Biochemist: The target is an acyl carrier protein from Eubacteriales: MILQKVIRLLSDELGVDEANIGSSMSLEDLGVDEMAMDNLVMALESEYGLEVSPEQTDRFETVEDVASFVEDNLE

The starting antibody Fv, numbered sequentially along each chain, is: VH: EVKLVESGGGLVKPGGSLKLSCAASGFTISSSYMSWIRQTPEKRLEWVATIRKGGDRTYYPDSVKGRFTISKDNARNTLYLQMSSLRSGDTALYYCTRLDVRIRGFDVWGQGTTVTVSS VL: DVLMTQTPLSLPVSLGDQASISCRSSQSLHESFGYTYLEWYLQKPGQSPKLLIYKVSNRASGVPDRFSGSGSGTDFTLKISRVEAEDLGVYYCFQSTQLLMTFGSGTKLEIK

Structural biologist: Every structure and binding effect we discuss is computed rather than measured.

Biochemist: Take H:Y33H/H:D56I/H:R104F/L:E31R, where H: and L: mark the heavy and light chains and target residues go unprefixed. H:Y33 hydrogen-bonds to E45, H:D56 rests against P54, H:R104 contacts M42 and hydrogen-bonds to S46, and L:E31 grazes D12. Are these edits worth keeping?

Structural biologist: No, predicted binding declines sharply. The variant has no reliable placement on the target, so I can't single out an edit.

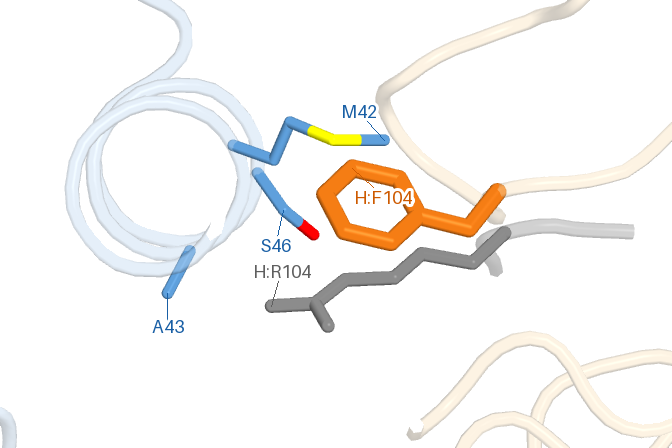
H:R104F beside M42, A43 and S46, with the old side chain gray, the new one orange and target residues blue. Each close-up shows one of several predicted models, with close polar atoms joined by dashes; the text goes by what most predictions agree on, which may be fewer bonds.

Biochemist: H:S32 has no consistent target contact. What happens to binding with H:S32T?

Structural biologist: It is expected to stay put. Threonine also makes no lasting contact, and L:F33 loses its contact with L44 at no apparent cost.

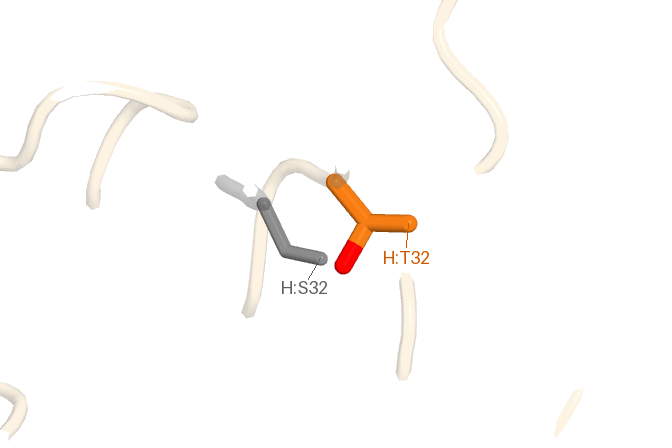
H:S32T, with no target residue near enough to draw.

Biochemist: H:Y33K replaces the tyrosine bonded to E45. How does it compare with the current lead, still the starting design?

Structural biologist: It is predicted to bind more weakly, with no dependable pose. Lysine could pair with glutamate in principle, but a flexible positive chain seems a poor substitute for this ring.

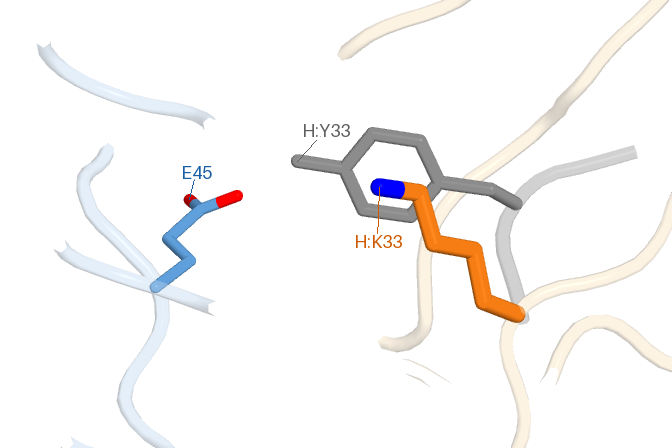
H:Y33K beside E45.

Biochemist: H:Y33D/H:K53R/H:R102N changes that tyrosine, a lysine lying against E51 and an arginine brushing S46. Would you adopt it?

Structural biologist: No, modelled binding declines. H:D33 makes no stable contact, H:R53 only skims L50 and E51, and H:N102 still brushes S46. H:R52 and H:V101 lose their hydrogen bonds to V52 and S46. A short acid plausibly suits the neighborhood of E45 poorly, though that edit isn't isolated.

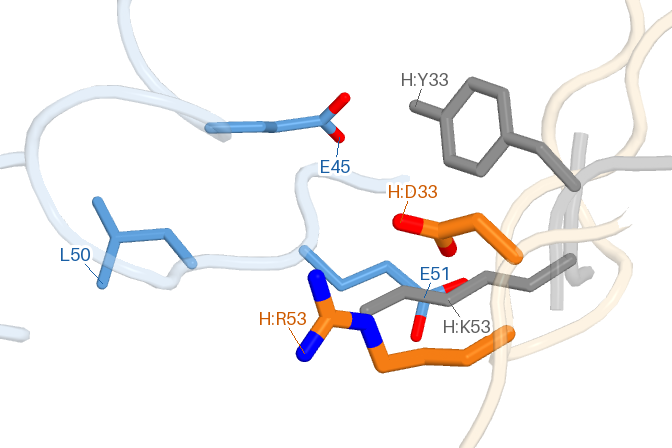
H:Y33D/H:K53R with E45, L50 and E51.

Biochemist: What happens with H:Y33W/H:K53H/H:V101P? The old residues contact E45, E51 and, through a backbone hydrogen bond, S46, respectively.

Structural biologist: Predicted binding goes down, and the placement is too uncertain to read contacts. Proline might constrain the loop unfavorably, but any of these edits could contribute.

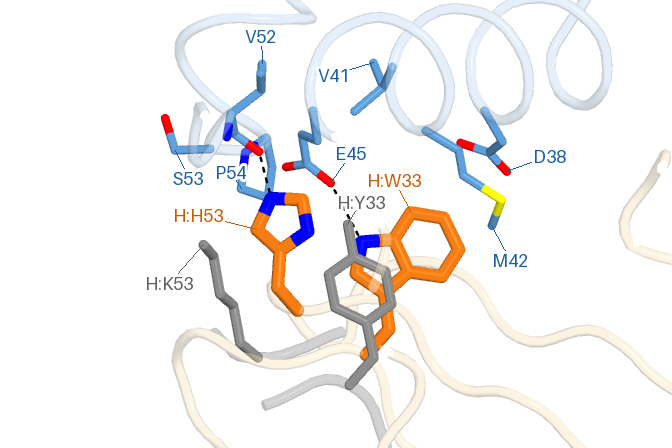
H:Y33W/H:K53H with D38, M42, E45 and V52.

Biochemist: In H:S30G/H:T58Q/L:E31K/L:L38F, the only original residue reaching the target is L:E31, which grazes D12. How does this variant compare?

Structural biologist: It is predicted to bind more tightly and becomes the current lead. L:K31 still grazes D12, and the other three make no regular contact. Elsewhere, H:R52 trades E45 and V52 for a salt bridge to D38, while H:R57 trades its T57 hydrogen bond for a salt bridge to E34. Added positive charge may suit this acidic target, but the edited residues' contacts don't explain the gain.

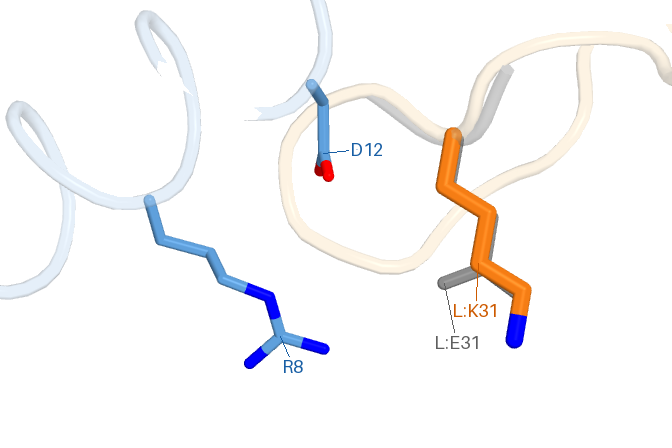
L:E31K near R8 and D12.

Biochemist: L:F33 nestles among K5, L9, A43, L44, E47 and Y48. Is L:F33I worth keeping?

Structural biologist: No, computed binding declines. Isoleucine reaches only K5, R8 and L9, and the antibody shifts. The broad aromatic ring probably spans these helical stretches in a way the smaller, branched side chain cannot.

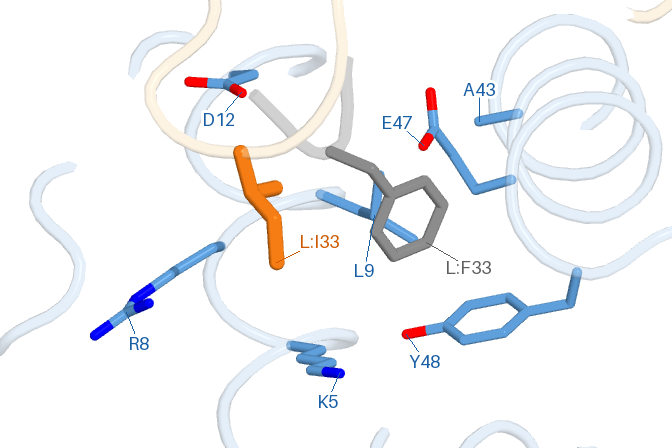
L:F33I among K5, R8, L9, A43, E47 and Y48.

Biochemist: H:R52 now pairs with D38, H:D56 rests on P54, and L:Y37 skims S46. What does H:R52Y/H:D56E/L:Y37A do to binding?

Structural biologist: It is expected to fall steeply, and no convincing pose emerges. Removing the arginine's salt bridge may matter, but I can't separate that from the other edits.

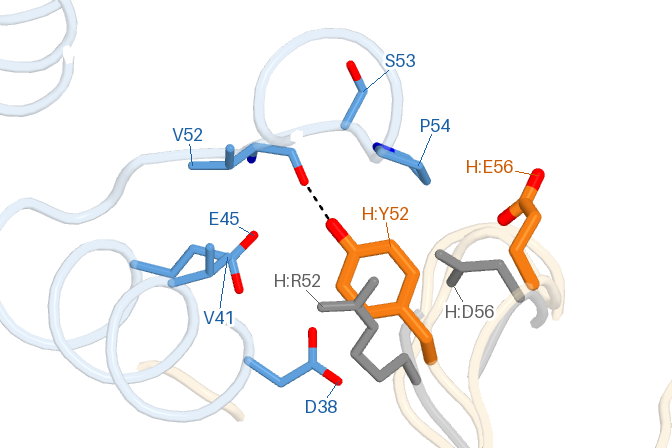
H:R52Y/H:D56E with D38, E45, V52 and P54.

Biochemist: H:Y33F removes just the hydroxyl from the tyrosine that touches and hydrogen-bonds to E45. How does it compare with the current lead?

Structural biologist: It binds far more weakly in the prediction. The ring now lies against M42, while H:Y59 loses M35 and H:V101 loses E45. Phenylalanine probably surrenders a polar contact without offering enough in return.

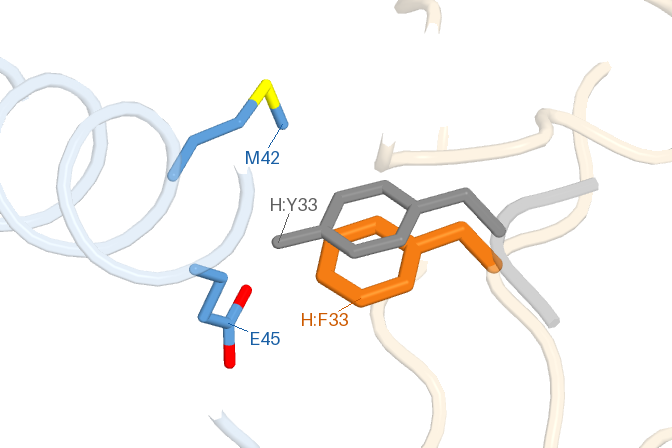
H:Y33F beside M42 and E45.

Biochemist: H:V101 touches M42 and E45, and its backbone bonds to S46. Would H:V101M be worth adopting?

Structural biologist: No, predicted binding declines. Methionine lies against M42 and S46, but the backbone bond disappears, and H:R52 and H:R57 return to their starting partners. A side chain that branches near the backbone, as valine does, may hold this loop in shape better.

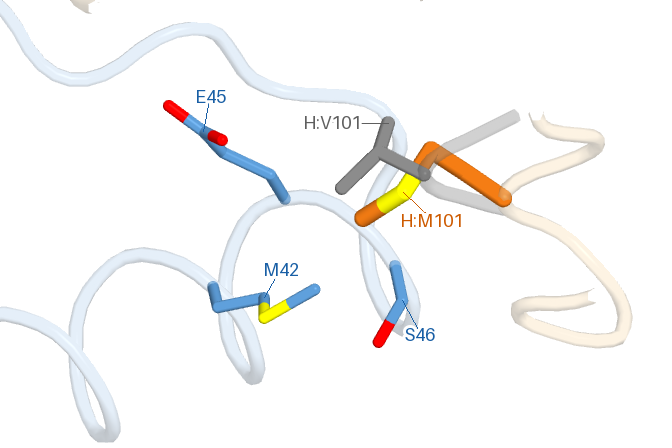
H:V101M with M42, E45 and S46.

Biochemist: What happens with H:Y33W alone, replacing the tyrosine bonded to E45?

Structural biologist: Predicted binding goes up, making this the current lead. Tryptophan presses against D38 and M42. H:R52 gains P54 and a salt bridge to D58, and H:K53 bonds to the V52 backbone, although H:V101 and H:R104 lose their hydrogen bonds to S46. The larger ring may bury enough surface to offset the missing E45 bond. Its earlier setback therefore likely reflects the accompanying edits or the different parent design.

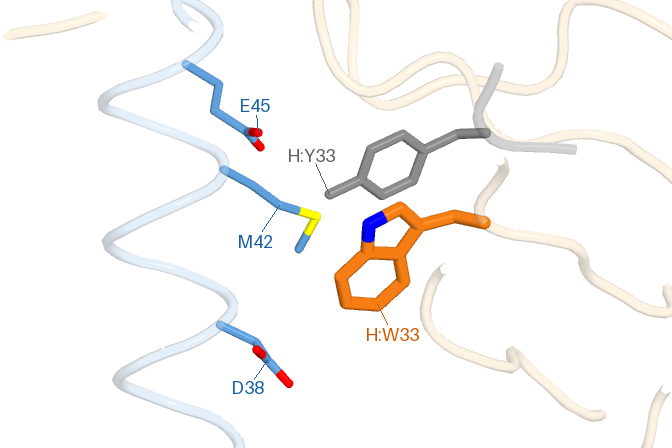
H:Y33W with D38, M42 and E45.

Biochemist: Now H:V101 touches M42, the H:R102 backbone bonds to S46, L:Y37 skims A43 and S46, and L:L99 meets M35, N39 and M42. How does H:V101I/H:R102K/L:Y37H/L:L99V compare?

Structural biologist: It is modelled to bind more tightly and becomes the current lead. H:I101 regains the backbone bond to S46, which H:K102 and L:H37 only brush. L:V99 sits against D38 and M42, its backbone bonded to N39. The antibody shifts, and both H:W33 and H:R52 engage E45. This restored polar network may explain the gain, though no single edit can be credited.

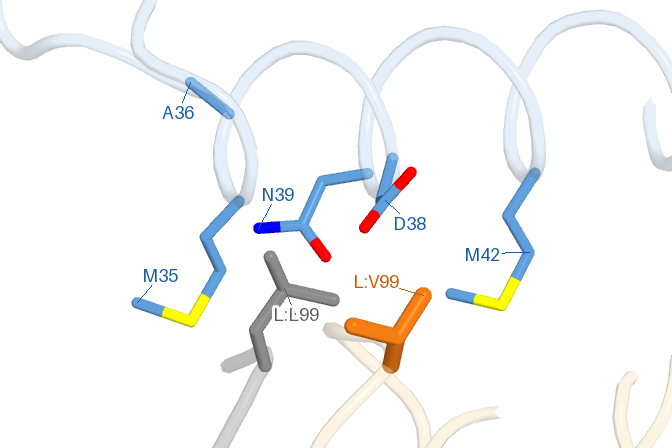
L:L99V among M35, D38, N39 and M42.

Biochemist: L:V99P replaces that valine at D38, N39 and M42. Is it worth keeping?

Structural biologist: No, predicted binding drops sharply. Proline merely grazes N39, and H:W33 and H:I101 lose their hydrogen bonds, while new salt bridges to E51 and E13 don't compensate. Proline lacks a backbone NH and restricts the loop, either of which could cost the N39 bond.

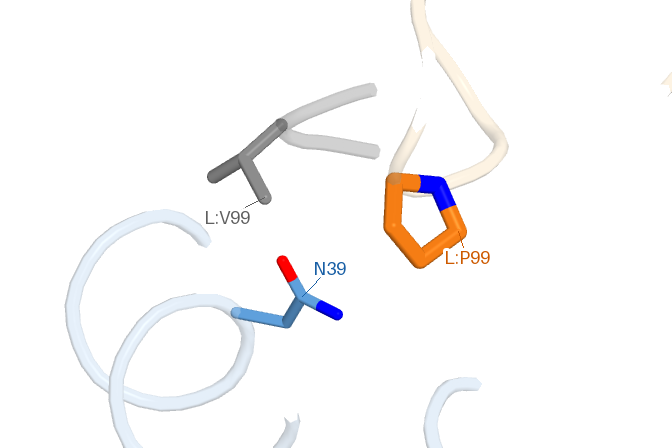
L:V99P beside N39, with the old binder laid onto the new pose.

Biochemist: H:G54 brushes E51, H:R57 pairs with D38, and L:S32 skims L9 and A43. What happens with H:G54F/H:R57K/L:S32E?

Structural biologist: Computed binding goes up, and all three edits enter the current lead. H:F54 covers the target loop from E51 to P54, and H:K57 forms salt bridges with E34 and D38. L:E32 rests on L9 and A43, though close to the like charge of E13. H:K53 also pairs with E51, and H:Y59 bonds to D38. The added surface and charge pairs probably outweigh that repulsion, but the edits aren't separated.

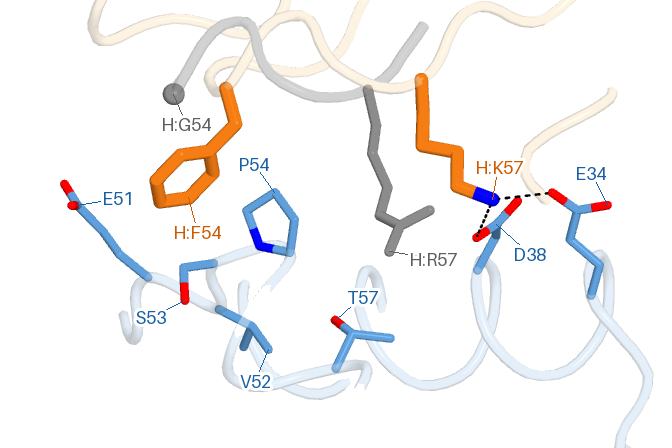
H:G54F/H:R57K with E34, D38 and the stretch from E51 to P54.

Biochemist: H:R52 bonds to E45 and the V52 backbone, H:Y59 bonds to D38, L:E32 touches L9 and A43, and L:L100 meets M35. How does H:R52G/H:Y59F/L:E32F/L:L100D compare?

Structural biologist: It is predicted to bind far more weakly, with no trustworthy placement. Stripping two polar anchors and putting an acid beside M35 could each contribute.

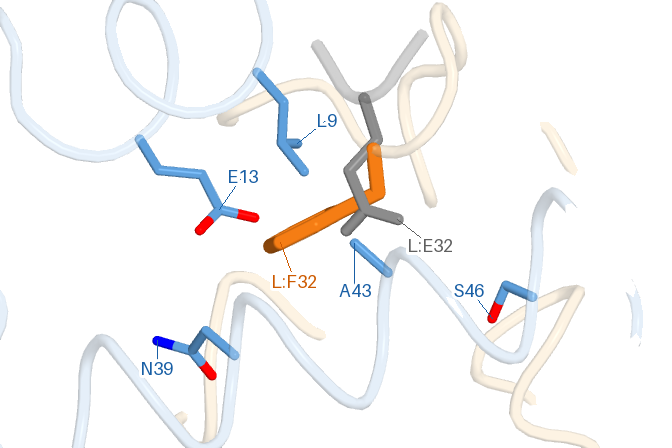
L:E32F near L9, E13 and A43, with the variant laid onto the earlier design's pose.

Biochemist: H:F54D/L:E32Y/L:Q98N changes the ring on the E51 loop, the glutamate by L9, E13 and A43, and a glutamine grazing N39 and M42. Would you adopt it?

Structural biologist: No, modelled binding declines steeply. H:D54 loses the loop contacts and puts negative charge near E51, whose salt bridge with H:K53 disappears. L:Y32 gains a hydrogen bond to E13, and L:N98 grazes the same residues as before. I suspect the aspartate most, although it isn't tested alone.

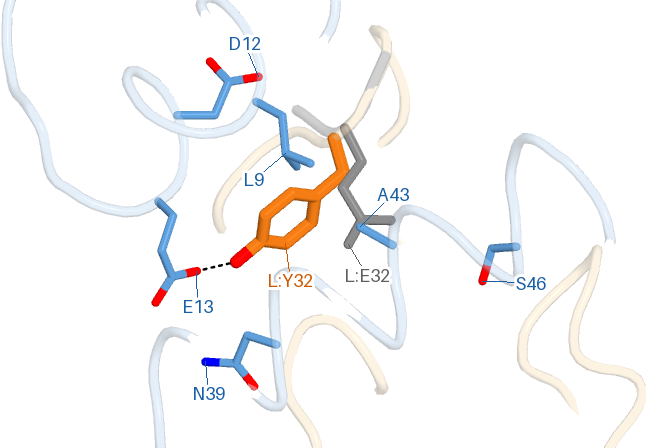
L:E32Y with L9, E13 and A43.

Biochemist: H:K102 lightly touches S46 and G49. What happens with H:K102A?

Structural biologist: Predicted binding stays about level, so the current lead keeps lysine. Alanine still brushes S46, suggesting that the long side chain contributes little.

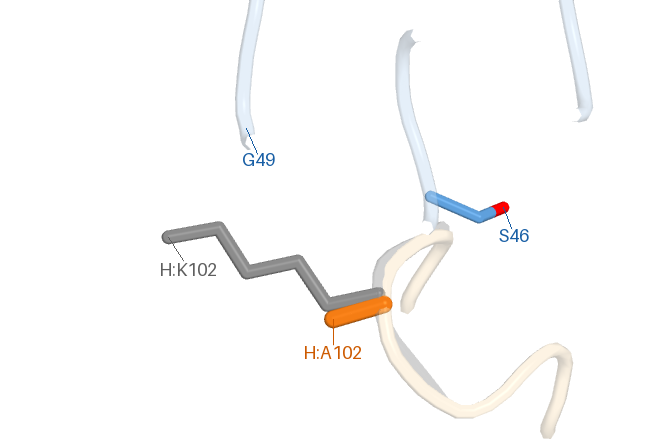
H:K102A near S46 and G49.

Biochemist: H:R52 holds E45 and V52, H:F54 covers the E51 loop, H:R104 contacts M42 and S46, and L:S96 skims M42. How does H:R52A/H:F54Y/H:R104T/L:S96N compare?

Structural biologist: It is expected to bind far more weakly, and its pose is unresolved. Losing two arginines against an acidic surface is a plausible cause. Every variant replacing H:R52 fares badly, but always alongside other edits.

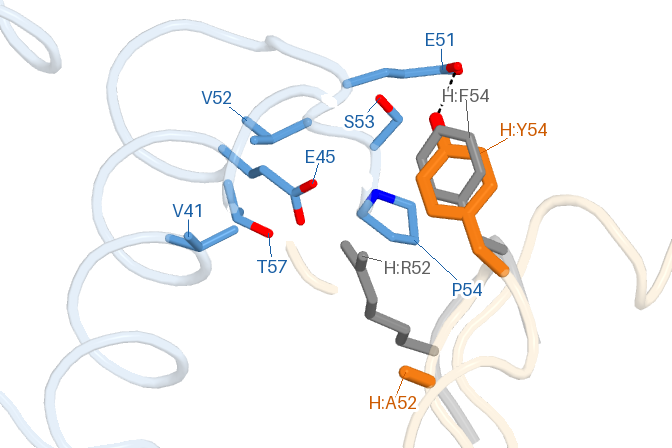
H:R52A/H:F54Y with E45, E51, V52 and P54.

Biochemist: Which design comes out best overall?

Structural biologist: The current lead, predicted to bind far better than the start, with a confidently modelled interface. It carries H:S30G/H:Y33W/H:G54F/H:R57K/H:T58Q/H:V101I/H:R102K and L:E31K/L:S32E/L:Y37H/L:L38F/L:L99V.

Its sequence is: VH: EVKLVESGGGLVKPGGSLKLSCAASGFTIGSSWMSWIRQTPEKRLEWVATIRKFGDKQYYPDSVKGRFTISKDNARNTLYLQMSSLRSGDTALYYCTRLDIKIRGFDVWGQGTTVTVSS VL: DVLMTQTPLSLPVSLGDQASISCRSSQSLHKEFGYTHFEWYLQKPGQSPKLLIYKVSNRASGVPDRFSGSGSGTDFTLKISRVEAEDLGVYYCFQSTQVLMTFGSGTKLEIK

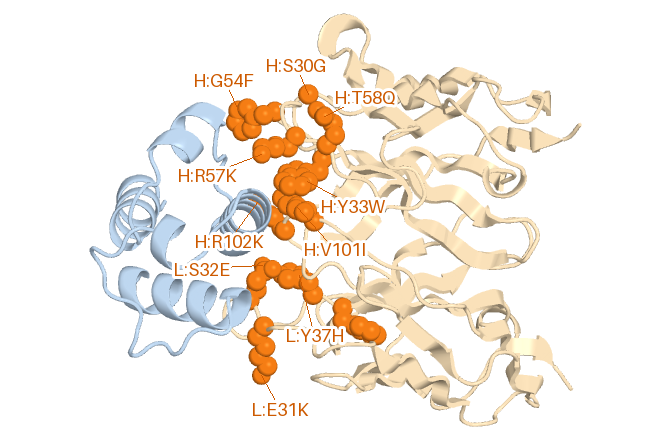
The whole final complex, with the target pale blue, the binder pale orange and side chains that differ from the start as orange spheres.

Biochemist: What does this target want from a binder?

Structural biologist: The predictions favor aromatic packing supported by positive charges facing the target's acids. Single edits give the clearest evidence: phenylalanine at L:33 spanning the helices, tryptophan or, less favorably, tyrosine at H:33 near M42 and E45, and valine over methionine at H:101, where isoleucine also fits. Valine at L:99 preserves a backbone bond to N39.

Grouped edits suggest phenylalanine at H:54 over the E51 loop, arginine at H:52 for E45, lysine at H:53 for E51, lysine at H:57 for E34 and D38, and arginine at H:104 by M42 and S46. H:32 and H:102 appear tolerant. The predictions disfavor proline at L:99, isoleucine at L:33, lysine or phenylalanine at H:33 and, less certainly, acids facing E45 or E51.